# Editing a minibinder against a PaREP1/PaREP8 domain-containing protein from Thermoprotei

Target sequence: MVWKLVEEKPLDEADEANLRELAWATGWSVDDVVDDLRNGWGDPLGRVDRYREMFERYYREALELVDRDARQAAEKLWGAVTALVKLHASLKRVFFAWWDHGKLYNYVTHNVEEEHRELFYHLLMTGRELHRYFYEGDLDRDTFINFWNKAVKLLEEAKEVVYRLSAKAVQKE

Starting binder: QSLSSFTKLVISLIIGMLERLKERFLKGEISIVEVYVDDDGFFMVQFADEDDEVDDEEILERLIENREEMIRRLRQ

Structure prediction before any mutation:
């Protein structure tokens, strides 16, 4: 699959099913997953602008959807959360394979500074609940809004941590 | 022991990524400080910054060894 993506060769049905599984796990569009598989295995600093654009786009889309399609908004917010973690990794010059939730927690344990780990664990826990809500649709409106407000608060705090790291990386460059 | 379809997908992706990283490493396009793969399929590569010392022979051995290990897991 990876070599077909790099060489832009046709994908079979199994390849397309695998891309959908990855899109499900990441909260990303198939196109963004394809882009990451094609371009994501070089120096991670080369991916910083792409992951920032993905994070900002998914976050903006989530905020635009929350009042008219809460389940889609929750999934977009999950995609923003996962993009923010990849942005953090690229700023640390770390590449990691992460297509399940446990790998995101492992990433945080090894690579996020101790003073920020609890923030990132809570962000991932809350984001996963919104990811689950997208498929299950099992929260009433008031409960969803409480989870959503908590997730957005955590995401804004984590964004600040990551963007401060980005400012330092530019200064050292 | 039987591997899940998703686990086989992840292992196959790691094999492809290790091969591509090896190619770029041999061409001098990237510099790597550490390659980590655990029994649960967590895969992480730390890229060198300008201040790091890099042992090219050790890193190449790790890239090859980890790829062979992932192939062995896929064949189970």
């Amino acid at each position: 699959m990876v070599w077909k993506l790099v060489e832009e060769k046709p994908l079979d049905e199994a390849d397309e099913a695998n891309l959908r599984e990855l899109a499900w796990a990441t909260g990303w569009s198939v196109d963004d997953v394809v882009d990451d598989l094609r371009n994501g295995w070089g120096d991670p600093l080369g991916r910083v602008d792409r992951y920032r654009e993905m994070f900002e786009r998914y976050y903006r889309e989530a905020l635009e959807l929350v009042d008219r399609d809460a389940r889609q908004a929750a999934e977009k917010l999950w995609g923003a959360v996962t993009a923010l973690v990849k942005l953090h990794a690229s700023l640390k010059r770390v590449f990691f394979a992460w297509w399940d939730h446990g790998k995101l927690y492992n990433y945080v344990t090894h690579n996020v500074e101790e003073e920020h780990r609890e923030l990132f664990y809570h962000l991932l826990m809350t984001g996963r609940e919104l990811h689950r809500y997208f498929y299950e649709g099992d929260l009433d409106r008031d409960t969803f809004i409480n989870f959503w407000n908590k997730a957005v608060k955590l995401l804004e705090e984590a964004k600040e941590v990551v963007y401060r790291l980005s400012a330092k990386a530019v200064q050292k460059e | 022991q039987s591997l899940s379809s998703f686990t086989k997908l992840v292992i196959s992706l790691i094999i492809g990524m290790l091969e591509r990283l090896k190619e770029r490493f041999l061409k001098g396009e990237i510099s790597i400080v550490e390659v980590y793969v655990d029994d649960d399929g967590f895969f992480m590569v730390q890229f060198a910054d300008e201040d790091d010392e890099v042992d090219d022979e050790e890193i190449l051995e790790r890239l090859i060894e980890n790829r062979e290990e992932m192939i062995r897991r896929l064949r189970q």

Every structure and binding outcome described here came from computation rather than measurement.

## L9F

L9F, in the binder's first helix, was predicted to be beneficial. Leucine had rested against target N18 and L22; phenylalanine kept both and also reached M1 and L19. The broader ring probably covered this partly hydrophobic surface more fully. This design became the parent sequence.

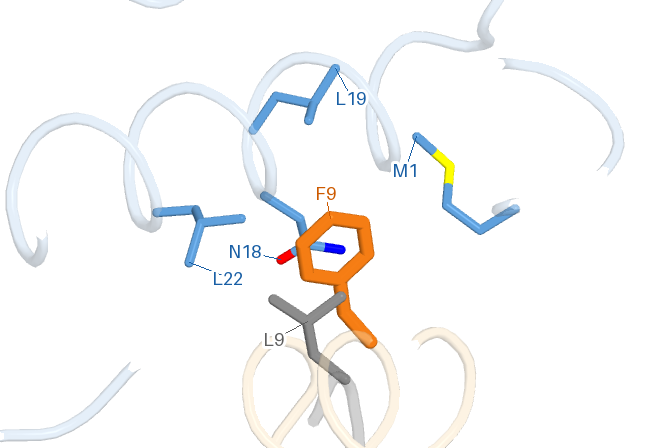
L9F beside target M1, N18, L19 and L22, with the old side chain gray, the new one orange and target residues blue. In every panel, a dashed line is a polar contact in that particular model; some don't hold up in repeat predictions, and the text doesn't count them.

## F6I and G41L

Together, F6I in the first helix and G41L in the second strand were predicted to be neutral. Isoleucine kept phenylalanine's contact with target E21 but exchanged L22 for N18. Leucine at 41 only grazed target W99 and K103, apparently burying little of its added bulk. The parent sequence was retained.

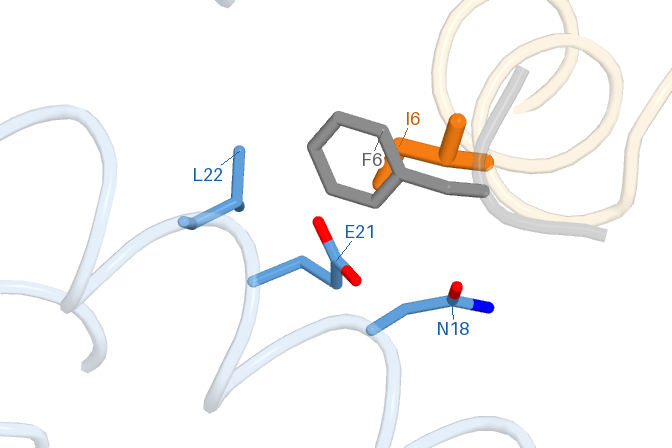
F6I with target N18, E21 and L22.

## S5M and Q46L

Predicted affinity decreased with S5M in the first helix and Q46L in the second strand. Methionine, like serine, merely brushed target N18. Glutamine had hydrogen-bonded to the target backbone at K92 and R93, which a leucine side chain cannot do. That loss was a plausible cause, although the edits were not separated. Neither was kept.

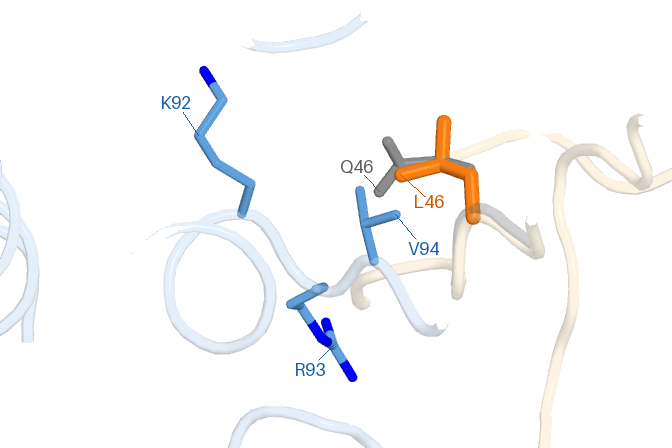
Q46L next to target K92, R93 and V94.

## E23K and D49P

The combination of E23K in the first helix and D49P in the loop after the second strand was predicted to be deleterious. Position 23 had no persistent target contact before or after, and both residues at 49 only skimmed target R93. The contacts did not explain the result, and the parent sequence stood.

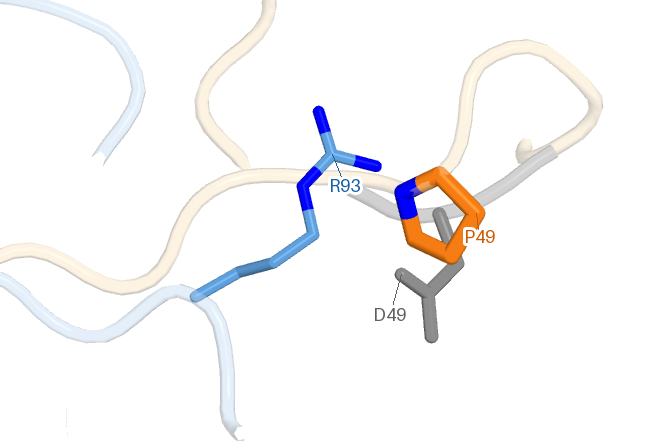
D49P near target R93.

## M17L and R24A

M17L and R24A, both in the first helix, were predicted to stabilize the complex. Methionine had touched target W41, F95 and W99; leucine kept W41 and met V2 and G40 instead. Arginine at 24 had been marginal to the interface, as was alanine. Binder F47 also gained contact with target W41. Closer hydrophobic packing around that tryptophan may have helped, but neither edit could be credited alone. Both entered the parent sequence.

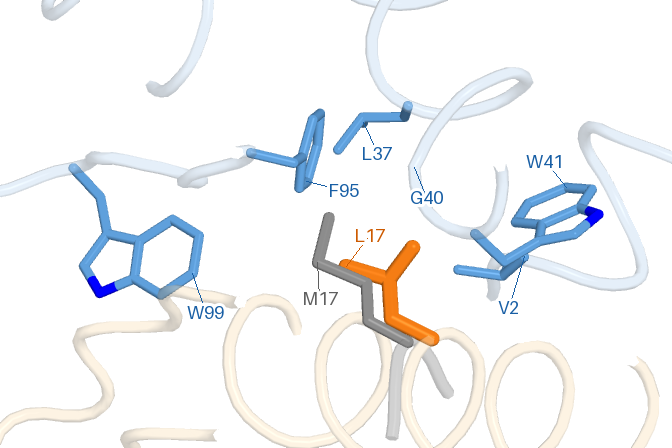
M17L among target V2, L37, G40, W41, F95 and W99.

## F9R and R20K

Predicted affinity fell sharply with the first-helix edits F9R and R20K. Arginine at 9 formed a hydrogen bond to target N18 and a salt bridge to E21, but lost the ring's contacts with M1 and L19. Lysine at 20 kept target V6 and W41, adding W3 and a salt bridge to E7. The new charge pairs, which compete with water, probably could not repay the lost hydrophobic packing. Both edits were dropped.

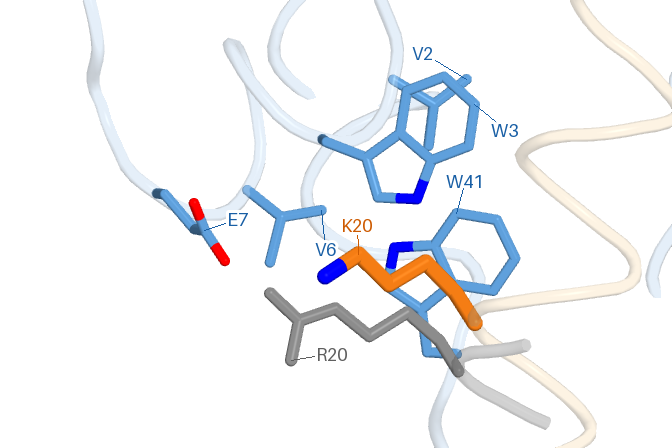
R20K with target V2, W3, V6, E7 and W41.

## A48Q and D49W

The loop edits A48Q and D49W were predicted to be strongly deleterious. In the parent sequence, the backbone of A48 hydrogen-bonded to target R93, and D49 lay against the same residue. The edited binder could not be placed reliably on the target, so no new contacts could be read, and it was set aside.

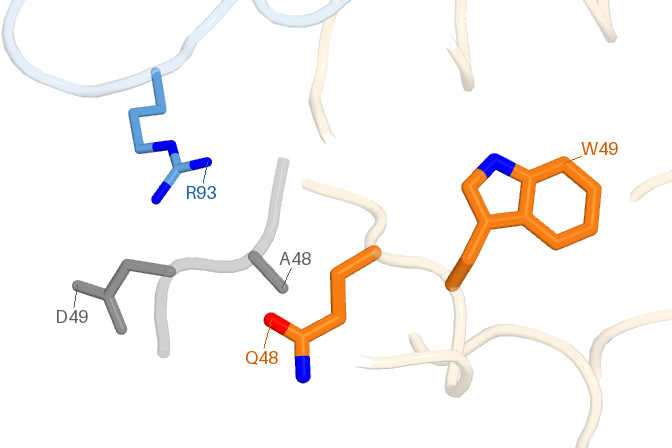
A48Q and D49W near target R93, with the variant laid onto the earlier design's pose.

## L13A

L13A, in the first helix, was predicted to destabilize the complex. Leucine had reached target M1, V2 and L37, whereas alanine touched only W99. Binder L17 also lost target G40 and W41. A methyl group was probably too small to fill this hydrophobic space, and leucine stayed.

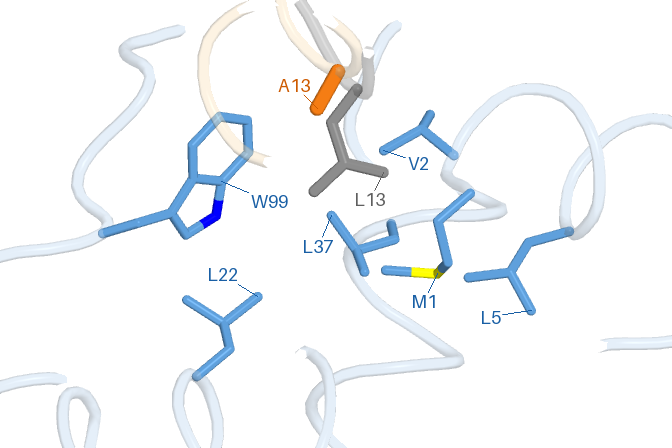
L13A amid target M1, V2, L5, L22, L37 and W99.

## S5A

With S5A, near the start of the first helix, predicted affinity was lower. In the current parent sequence, serine hydrogen-bonded to target N18; alanine, lacking the hydroxyl, made only glancing contact. This single edit suggested that the small polar group contributed, and serine was retained.

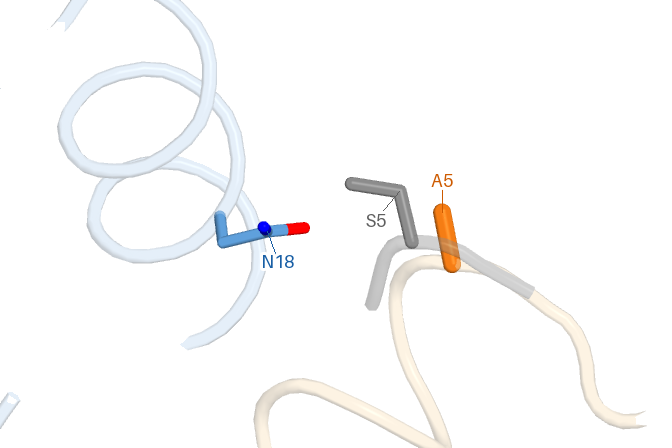
S5A beside target N18.

## D49Y

The loop edit D49Y was predicted to destabilize the complex severely. Tyrosine preserved aspartate's contact with target R93 and added a hydrogen bond to the K92 backbone. However, it removed a negative charge beside that arginine, and binder S5 and F6 lost target N18. Every replacement of D49 had appeared in a poorer design, suggesting that the charge mattered. Aspartate was kept.

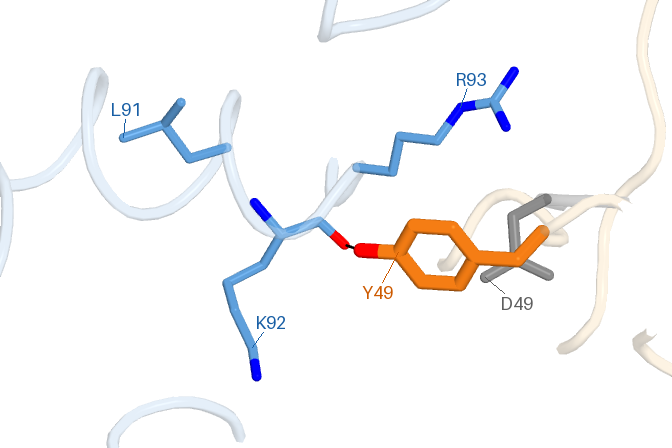
D49Y alongside target L91, K92 and R93.

## E19L and F42E

Predicted affinity decreased greatly with E19L in the first helix and F42E in the second strand. Position 19 lost its contact with target W3. Glutamate at 42 gained a salt bridge to target K103 and a hydrogen bond to N106, but gave up phenylalanine's contacts with F96 and W98. Losing that aromatic cluster was a likely cost, though E19L may have contributed. Neither edit advanced.

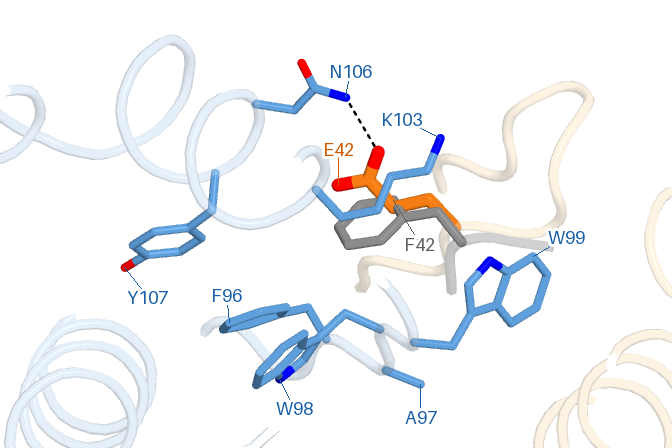
F42E with target F96, W98, K103, N106 and their neighbors.

## F9L

Restoring the original first-helix leucine with F9L was predicted to be deleterious. Leucine touched target N18 and L22 but no longer reached M1 or L19. This mirrored the earlier gain from L9F and supported the inference that the site suited a broad ring. Phenylalanine remained.

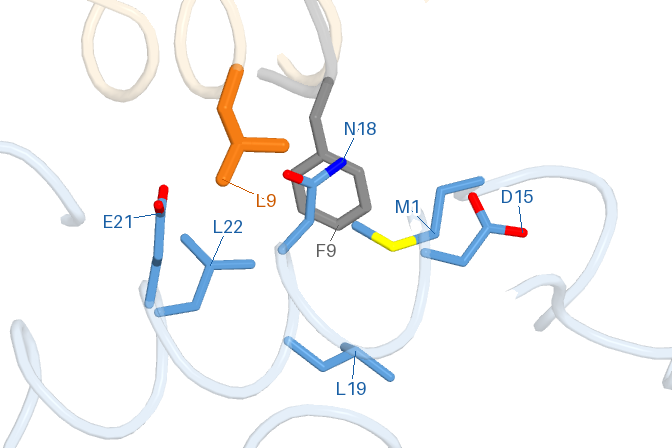
F9L among target M1, D15, N18, L19, E21 and L22.

## F6L and F42Y

Predicted affinity was essentially unchanged by F6L in the first helix and F42Y in the second strand. Leucine preserved the contacts with target N18, E21 and L22, while tyrosine kept F96 and K103 but lost W98. Position 6 thus seemed to need no ring, and position 42 to tolerate an added hydroxyl. The parent sequence was not replaced.

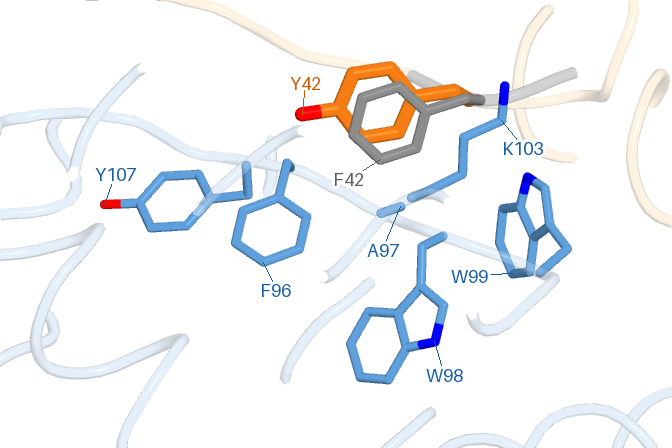
F42Y with target F96, A97, W98, W99, K103 and Y107.

## F9V and F47I

F9V in the first helix and F47I in the second strand were predicted to be highly deleterious. Valine retained only target N18. Isoleucine kept target P44 and R93, including the backbone hydrogen bond to R93, but lost W41, G42 and D43. Both smaller side chains probably left surface uncovered, in unknown shares of the penalty. Both rings were kept.

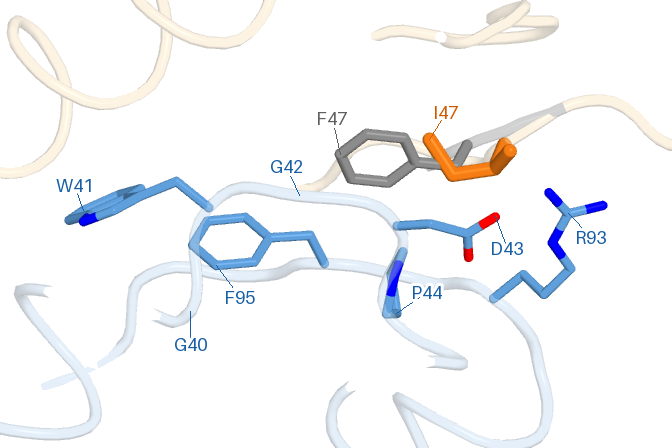
F47I beside target G40 to P44, R93 and F95.

## D38Q and V45F

With D38Q in the first strand and V45F in the second, predicted affinity was much lower. Glutamine gave up aspartate's salt bridge to target K103, although it hydrogen-bonded to N106. Phenylalanine kept the backbone pairing with target F95 and added contacts with G40, W41, P44 and F95, while binder L17 lost G40 and binder L21 lost W41. The ring may have crowded its neighbors, but the missing charge could also have been responsible. The pair was discarded.

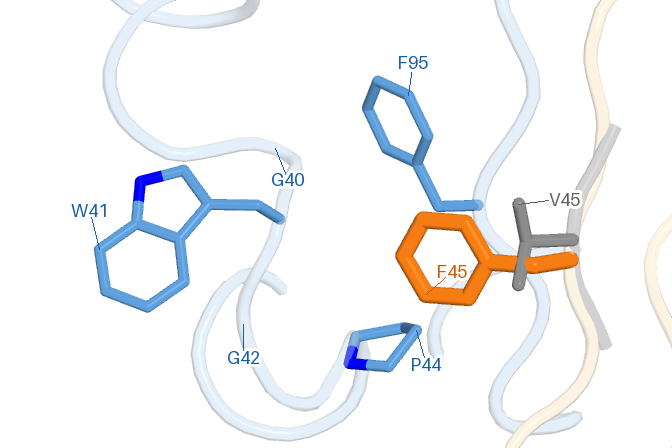
V45F among target G40, W41, G42, P44 and F95.

## L13I and E50P

Predicted affinity increased with L13I in the first helix and E50P in the loop after the second strand. Isoleucine kept target V2 and L37 but lost M1. Proline, like glutamate, only grazed target R93, yet neighboring binder D49 now formed a salt bridge with that arginine. Proline may have stiffened the loop in a suitable shape, though its effect was not isolated. This design became the parent sequence.

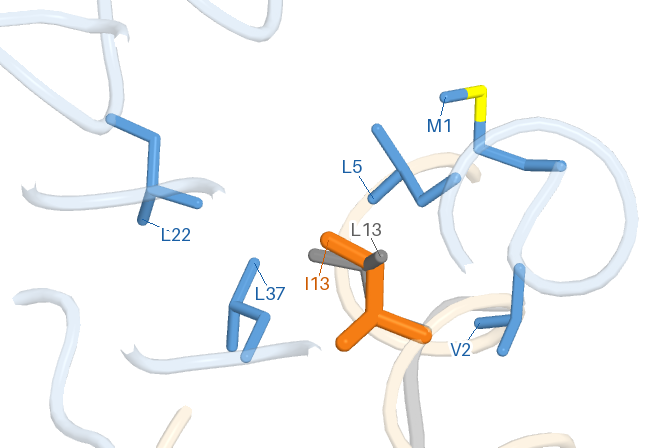
L13I with target M1, V2, L5, L22 and L37.

## S12Q and M44D

S12Q in the first helix and M44D in the second strand were predicted to destabilize the complex markedly. Position 12 stayed peripheral, near target M1. Aspartate still lay against target V94 and F96, as methionine had, and added a hydrogen bond to N111. Placing a charge against those nonpolar side chains was probably costly. Neither edit was adopted.

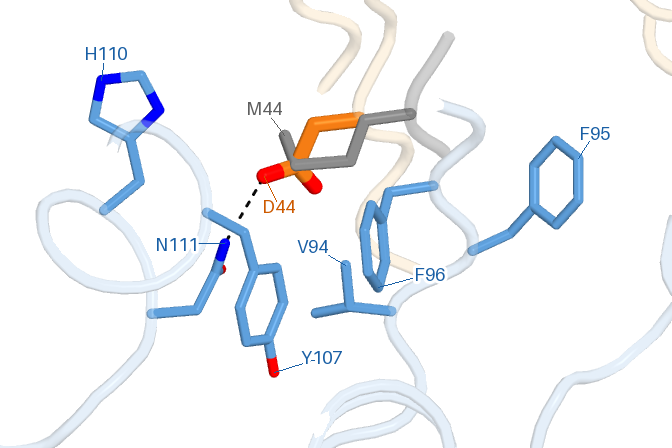
M44D near target V94, F95, F96, Y107, H110 and N111.

## S12Q and L21M

Combining S12Q with L21M, also in the first helix, gave a lower predicted affinity. Glutamine lost serine's faint contacts with target M1 and V2. Methionine kept leucine's contact with target W41 and added F95, but binder D38 and D40 lost interactions with target K103. Either edit could have been responsible, and neither was kept. The milder decline hinted that M44D had contributed to the preceding one.

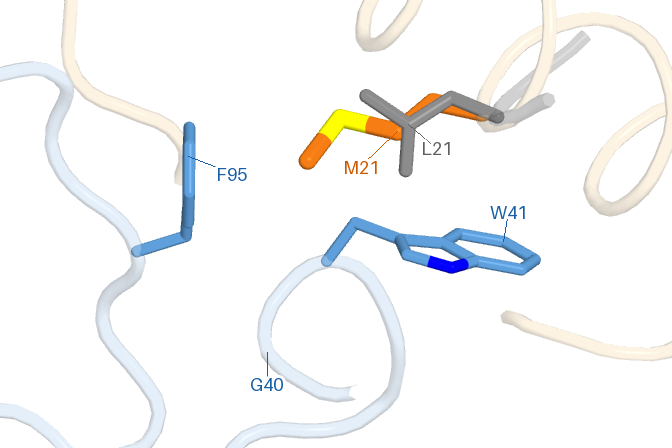
L21M beside target G40, W41 and F95.

## The final design

The best design carried L9F, L13I, M17L, R24A and E50P. Its predicted affinity was far higher than that of the starting binder, and its interface was modelled with confidence.

Final binder: QSLSSFTKFVISIIIGLLERLKEAFLKGEISIVEVYVDDDGFFMVQFADPDDEVDDEEILERLIENREEMIRRLRQ

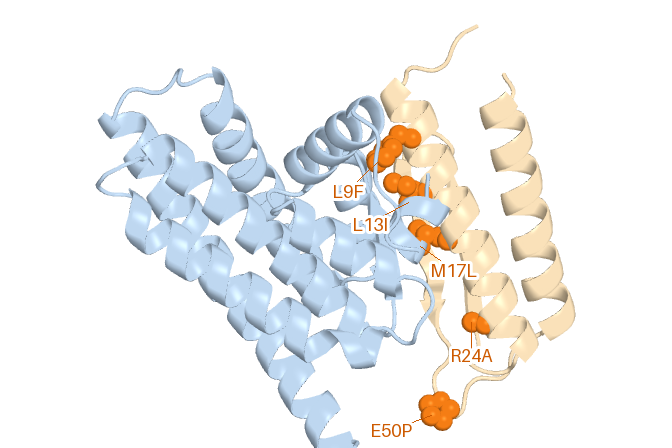
The final complex, with the target pale blue, the binder pale orange and side chains that differed from the start as orange spheres.

## What the predictions favored

Along the binder's first helix, the predictions favored phenylalanine at 9 against target M1, N18 and L19, a sizable aliphatic residue at 13 against target V2 and L37, and leucines at 17 and 21 beside target W41. Serine at 5 supplied a hydrogen bond to target N18, while position 6 accepted several large hydrophobic residues.

The binder's second strand paired with the target backbone at R93, F95 and A97. Favored designs had an aromatic residue at 42, methionine at 44, a compact valine at 45, glutamine at 46 for hydrogen bonding and phenylalanine at 47, although these preferences came from paired edits. At either end, binder D38 and D40 complemented target K103, and binder D49 complemented target R93.

The predictions argued against shrinking binder positions 9 or 13, replacing D49, or putting charges at the hydrophobic positions 9, 42 and 44, even when a new hydrogen bond or salt bridge came in return.